Client: My target is a helix-turn-helix DNA binding domain protein from Caudoviricetes: MSGGDTPTTTQAEVDRVWELLMLDLDHAGVPHAGWHLEKGQWGHHDVESRYWLIVDTHNNGRVIQNLGVSRASAYAALSGIRVGVKLACA

The starting design is a 91-residue minibinder: SPTKLDIIEKKFIKELGMTEEEFEDKYALVLLKVKSPSGKYYYVAILVDDDTDEIVDAKAYNLKGKEIDSKLRFYGGRLIDENGNVLFELR

Folding the sequences together gives this model.
């Protein structure tokens, strides 16, 4: 019933949208060679979690973007970045 | 050395009776440090469904990591204490 209406997100879907984003960045001419998607401990003040992060391993693991705590959040965030990249290149 | 997040996460996983691998596949844990109306600090560990981004459970712990009774409520993306205060909100 109600549970069937809630969207779900698998790891394969996250991996796929990541790969598609990398292709979008290639097409846009945006350098991203050291960028990796990872889940890492990150915290600020009174809130800590393991977050999905885009990090730049060529820049000492600097966090490019925090994508939230869940697979679902990461998928939505990555999809939004893709829209932004495509619009900027249109 | 383990962080407070690591310590409390391991306690939560043990209470759920699952492996770390099973836990990481299904859930994300958020750790809050909360100040009660009396001024005492405690932790709230929030369990988020990895597939849906919904709050599905929450537990309170004192600063030594012992679980305490807090009468927490959660609806979708909000965690609410016994006084009706929103302690945490997912987007």
């Amino acid at each position: 019933m109600s549970g069937g209406d809630t969207p779900t997100t698998t790891q394969a879907e996250v991996d796929r949208v990541w790969e598609l984003l990398m292709l979008d960045l290639d097409h846009a001419g945006v350098p991203h060679a050291g960028w990796h998607l990872e889940k890492g401990q990150w915290g600020h003040h009174d809130v800590e979690s393991r977050y999905w992060l885009i990090v730049d391993t060529h820049n000492n693991g600097r966090v490019i973007q925090n994508l939230g705590v869940s697979r679902a959040s990461a998928y939505a965030a990555l999809s939004g970045i893709r829209v932004g990249v495509k619009l900027a290149c249109a | 050395s383990p962080t407070k997040l690591d310590i409390i996460e391991k306690k939560f996983i043990k209470e759920l009776g699952m492996t770390e691998e099973e836990f990481e596949d299904k859930y994300a844990l958020v750790l809050l440090k909360v100040k009660s109306p009396s001024g005492k600090y405690y932790y709230v560990a929030i369990l988020v469904d990895d597939d849906t981004d919904e709050i599905v459970d929450a537990k309170a712990y004192n600063l030594k990591g012992k679980e305490i009774d807090s009468k927490l409520r959660f609806y979708g993306g909000r965690l609410i204490d016994e006084n009706g205060n929103v302690l945490f909100e997912l987007r």

How does it sit?

Consultant: Its first strand pairs with the target's backbone at Asp46 and Glu48. Its first two helices offer acidic side chains to target Arg50 and Arg71, while its loop at 50–54 meets target Thr6, Thr8, Thr9 and Ser70 through Ala72. All structures and outcomes here are computed predictions, untested by experiment.

Client: Does Phe88Arg undermine what the design already does well?

Consultant: No, the prediction is that it builds on it, giving a new baseline. In the binder's sixth strand, phenylalanine only grazes target Val47 and arginine only grazes Val69, so the contacts don't explain the gain.

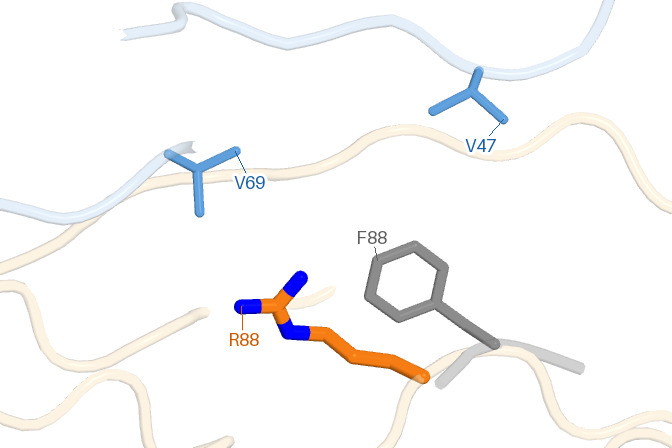
Phe88Arg near target Val47 and Val69, with the old side chain gray, the new one orange and target residues blue. Here and below, any dashes link polar atoms that lie close in one sampled model; the text counts only contacts that most of the models share.

Client: Would you expect Glu24Phe to loosen the hold?

Consultant: No, the modelled hold tightens, and we keep the mutation. This second-helix glutamate hardly reaches target Arg71, whereas phenylalanine rests against target Arg50, plausibly because aromatic rings suit arginine's flat, charged end. Binder Thr52 also gains contact with target Thr8.

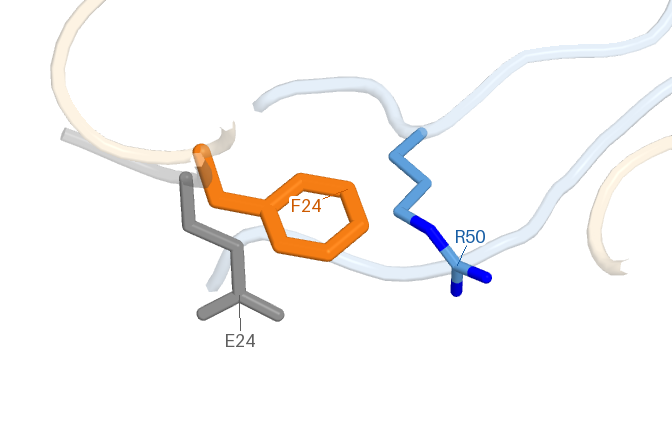
Glu24Phe with target Arg50.

Client: Tighter or looser binding after Val48Phe?

Consultant: Looser, as predicted, so valine stays. Both side chains meet target Val69 from the binder's second strand; the ring may simply be too bulky there.

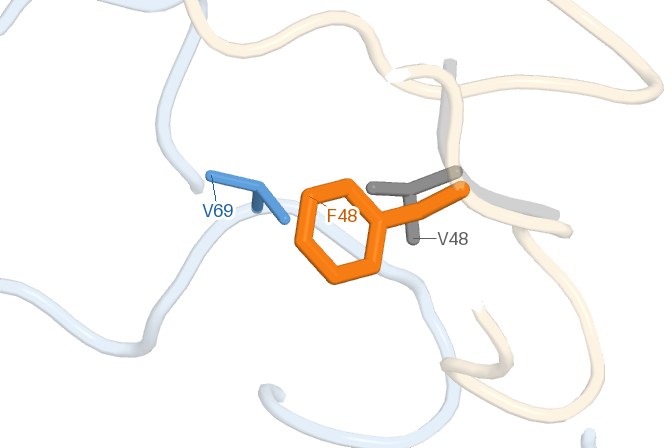
Val48Phe with target Val69.

Client: Is Asp6Glu a gain-of-affinity mutation?

Consultant: No, predicted affinity is about unchanged, and the baseline stands. The first-helix aspartate's salt bridge with target Arg50 gives way to glancing contact with Gln41 and Arg50, suggesting that bridge is dispensable.

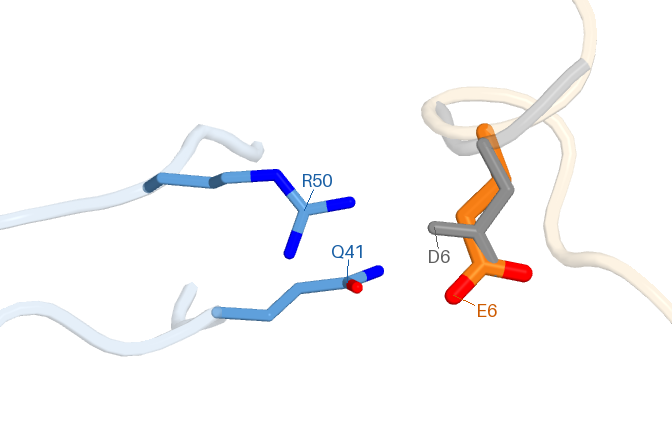
Asp6Glu with target Gln41 and Arg50.

Client: True or false: Ala28Ile+Leu31Tyr strengthens binding.

Consultant: False; computed binding weakens, so we drop both. In the first strand, Ile28 reaches target Ser70 as well as Val69, and Tyr31 keeps the backbone bond to Glu48. But the binder shifts, losing contacts including its Asp25 salt bridge to target Arg71. Either larger side chain could be responsible.

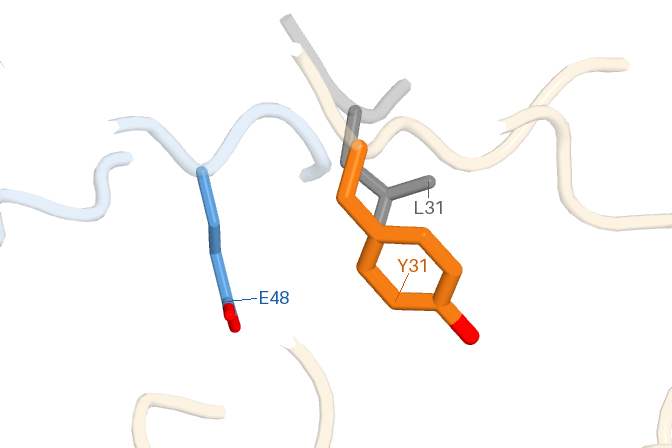
Leu31Tyr with target Glu48.

Client: Does Asp50Ser+Asp51Ser undermine the baseline?

Consultant: No, it improves the predicted binding and becomes the baseline. These loop aspartates give up salt bridges to target Lys39 and Arg71, but the serines keep the backbone bonds to Thr9, Arg71 and Ala72, and Ser51 hydrogen-bonds to Arg71. Small, neutral residues may be easier to bury here, though neither gets individual credit.

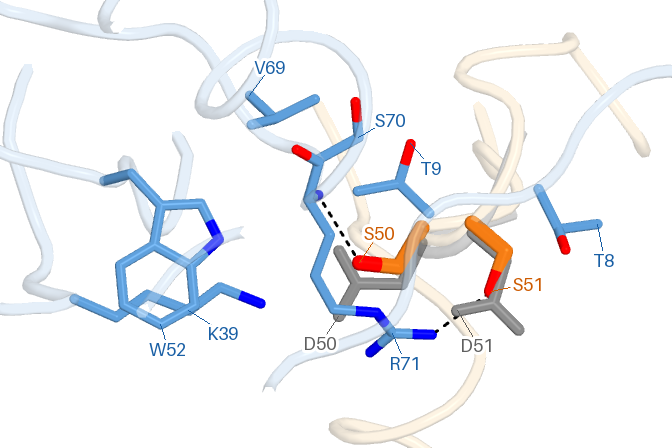
Asp50Ser+Asp51Ser with target residues including Thr9, Lys39 and Arg71.

Client: Would you expect Tyr41Glu to loosen the hold?

Consultant: No, the computed hold is tighter, so it joins the baseline. Neither residue at this second-strand position touches the target consistently. However, binder Arg88 now forms a salt bridge with target Asp46, so the benefit may be indirect.

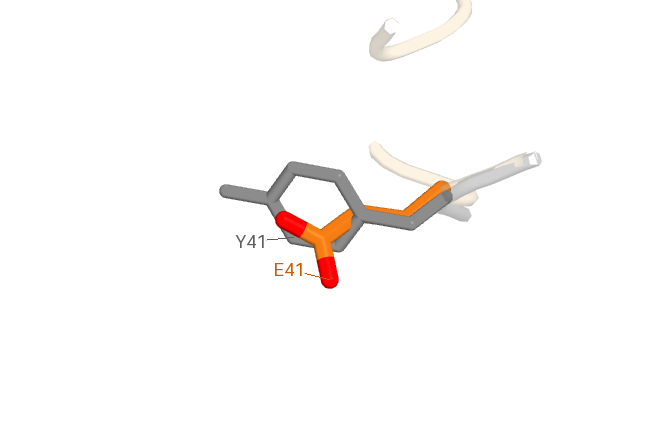
Tyr41Glu, with no target residue close enough to draw.

Client: Tighter or looser after Glu54Arg?

Consultant: Neither, really, in the predictions; we retain glutamate. Both loop residues touch and hydrogen-bond to target Thr6, an uncharged partner that seems indifferent to the charge reversal.

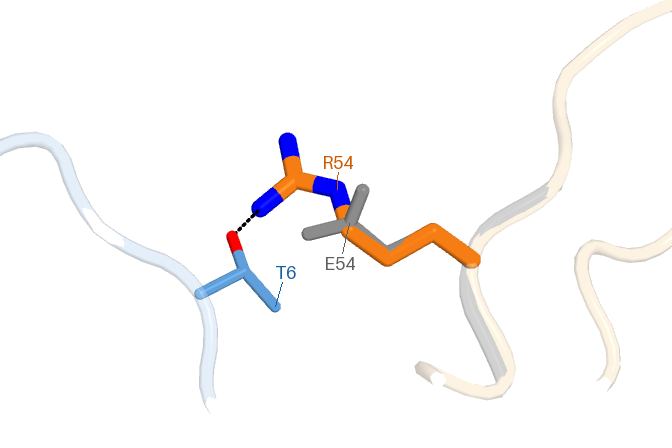
Glu54Arg with target Thr6.

Client: Does Leu31Tyr+Asp53Ala gain affinity?

Consultant: No, predicted affinity falls sharply, and we discard the pair. In the baseline, Leu31 pairs with target Glu48's backbone and Asp53 hydrogen-bonds to target Ser70. The mutant cannot be placed reliably, so I can't describe new contacts or divide the blame.

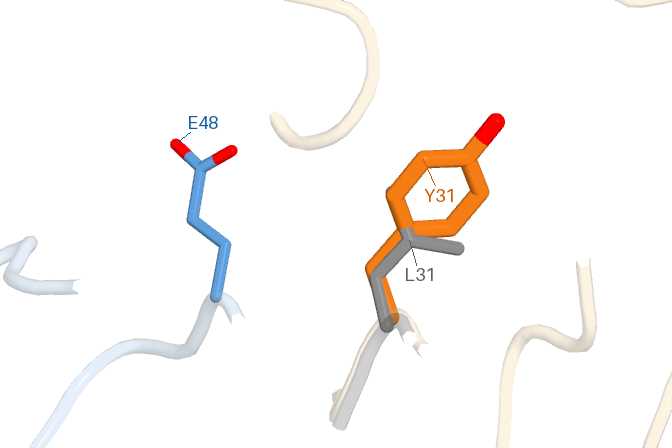
Leu31Tyr with target Glu48.

Client: True or false: Asp53Phe strengthens binding.

Consultant: False; modelled binding is far weaker, so aspartate stays. The ring cannot make the hydrogen bond to target Ser70 and only skims it and Val69. Binder Glu9, Asp25 and Val30 lose contacts too. I infer that a small polar residue helps seat this loop.

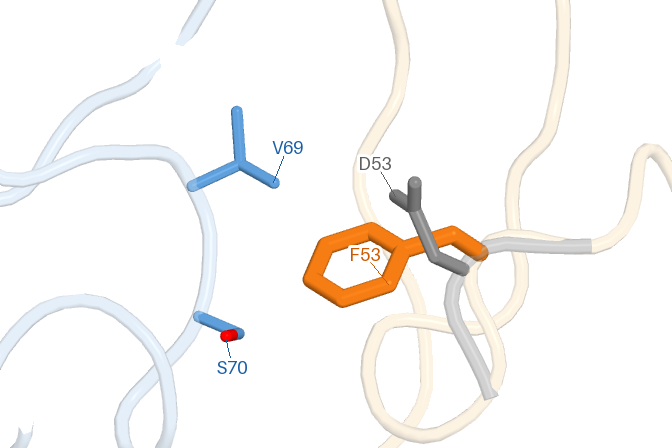
Asp53Phe with target Val69 and Ser70, the old binder laid onto the new pose.

Client: Does Ser50Arg undermine the baseline?

Consultant: Yes, severely, by prediction, and we reject it. The arginine finds new hydrogen bonds to the target's backbone but loses serine's bond to Ala72 and brings positive charge near target Lys39. Repulsion and bulk are likely culprits.

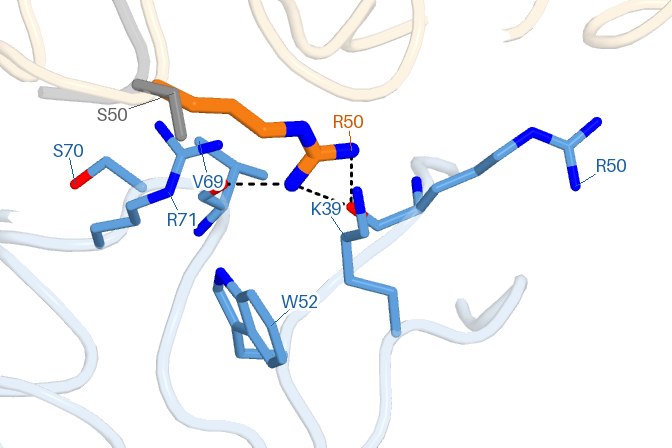
Ser50Arg with target residues including Lys39, Val69 and Arg71.

Client: Would you expect Asp6Gln to loosen the hold?

Consultant: No, the expected hold is about the same, and so the baseline stays. Like glutamate, glutamine loses the salt bridge and merely brushes target Gln41 and Arg50. Binder Glu9 also lies less snugly against Arg50. Charge at position 6 appears optional.

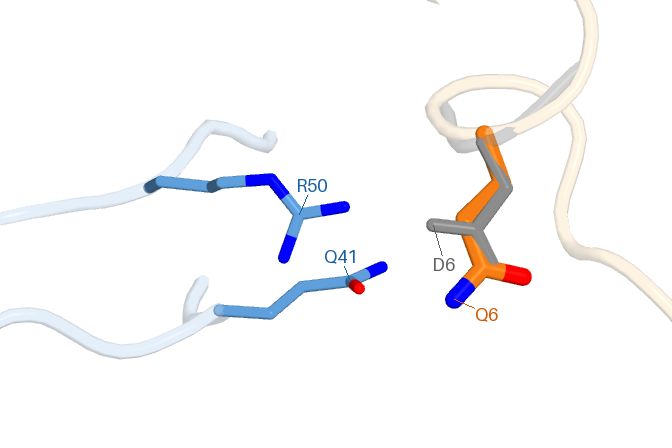
Asp6Gln with target Gln41 and Arg50.

Client: Tighter or looser after Asp25Glu+Lys33Met?

Consultant: Neither, as modelled, so neither is adopted. Glu25 preserves the second helix's salt bridge and hydrogen bond to target Arg71. In the first strand, Met33 keeps lysine's backbone pairing and contact with target Asp46.

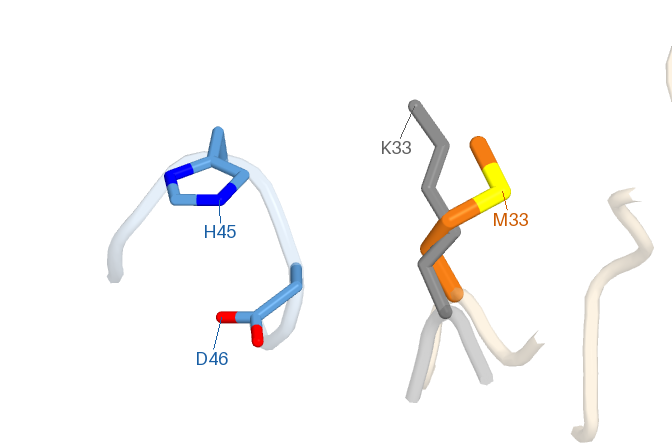
Lys33Met with target His45 and Asp46.

Client: Is Thr3Ser+Glu54Ile a gain in affinity?

Consultant: No, computed affinity holds level, and we leave both out. Near the binder's N-terminus, serine keeps threonine's hydrogen bond to target Gln41. Isoleucine gives up the bond to target Thr6, and binder Ser51 loses its bond to Arg71, so neither bond looks essential.

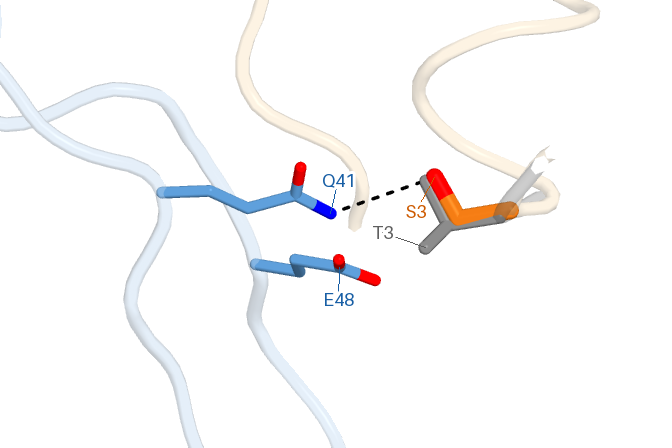
Thr3Ser with target Gln41 and Glu48.

Client: True or false: Ser50Thr strengthens binding.

Consultant: False; predicted binding is essentially unchanged, so serine remains. Threonine keeps the backbone bonds to target Arg71 and Ala72 and adds contact with Ser70, while binder Ser51 loses its bond to Arg71. There seems to be room for an extra methyl group.

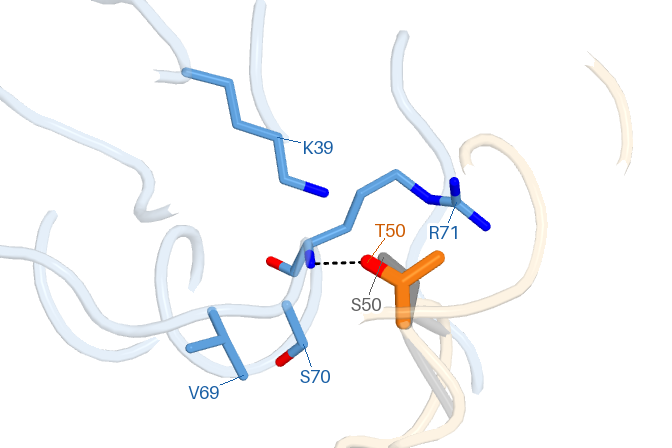
Ser50Thr with target Lys39, Val69, Ser70 and Arg71.

Client: Does Lys33Met alone undermine the baseline?

Consultant: No, it keeps pace in the predictions, without replacing it. The backbone pairing and contact with target Asp46 persist, suggesting lysine's charge adds little.

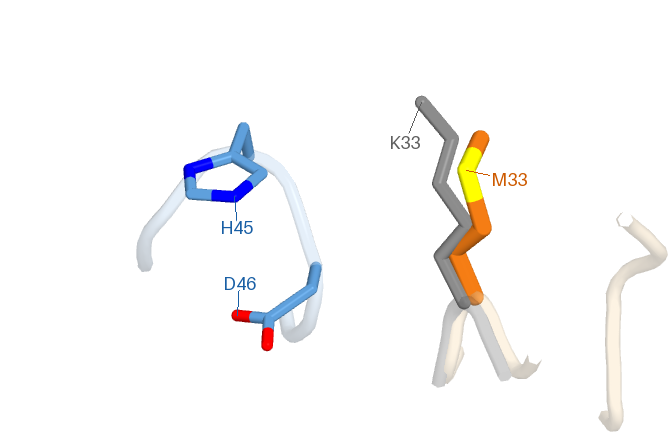
Lys33Met with target His45 and Asp46.

Client: Would you expect Leu31Pro to loosen the hold?

Consultant: Yes, the modelled hold loosens greatly, so leucine stays. Proline touches target Val47 and Ser49, but the backbone pairing with Glu48 disappears, probably because proline has no amide hydrogen to donate. Binder Thr3 and Leu5 lose target Gln41, and new contacts from binder Tyr43 don't compensate.

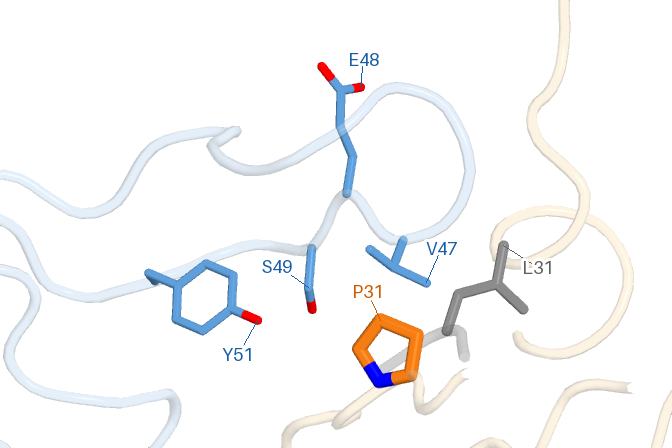
Leu31Pro with target Val47, Glu48, Ser49 and Tyr51.

Client: Tighter or looser after Glu9Arg+Asp25Met?

Consultant: Much looser, by prediction, and we keep neither. In the first helix, Arg9 loses glutamate's salt bridge to target Arg50, and binder Asp6 loses its own. Met25 retains a backbone hydrogen bond to target Arg71 but no salt bridge. Removing acidic partners from both arginines probably hurts, though the mutations' shares are unknown.

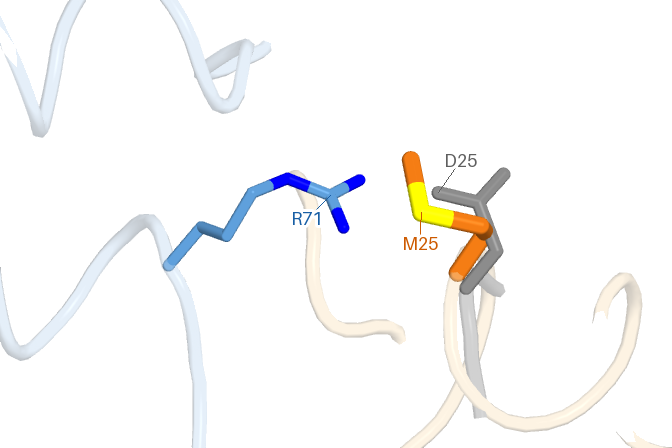
Asp25Met with target Arg71.

Client: Which design is best overall?

Consultant: The one carrying Glu24Phe+Tyr41Glu+Asp50Ser+Asp51Ser+Phe88Arg, with a confidently modelled interface and far better predicted binding than the start: SPTKLDIIEKKFIKELGMTEEEFFDKYALVLLKVKSPSGKEYYVAILVDSSTDEIVDAKAYNLKGKEIDSKLRFYGGRLIDENGNVLRELR

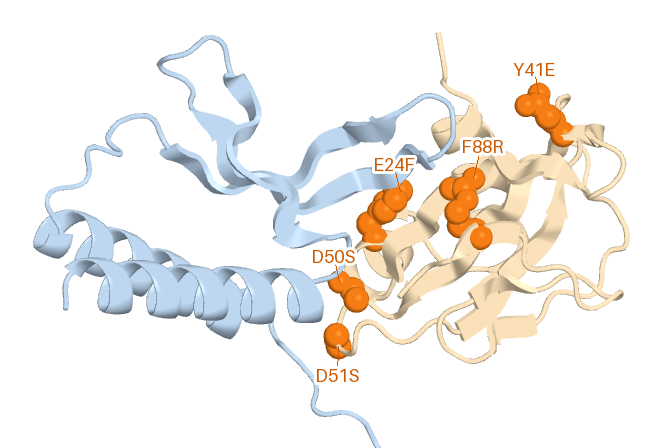
The final complex, target pale blue and binder pale orange, with side chains that differ from the start as orange spheres.

Client: What does this target want from a binder?

Consultant: The predictions favor an intact first strand pairing with target Asp46 and Glu48, with leucine at binder position 31, and compact Ala28 and Val48 against target Val69. For target Arg50 and Arg71, they favor an aromatic ring at 24 and, less certainly, acidic residues at 9 and 25. The binder's loop does best with serine or threonine at 50, serine at 51 and aspartate at 53 facing target Ser70. Arg88 reaches target Asp46 once Glu41 is present. Binder positions 3, 6, 33 and 54 tolerate the changes tried.

The predictions argue against proline at 31, phenylalanine at 48 or 53, and arginine at 50. Tyrosine at 31 is suspect, though it appears only alongside other mutations.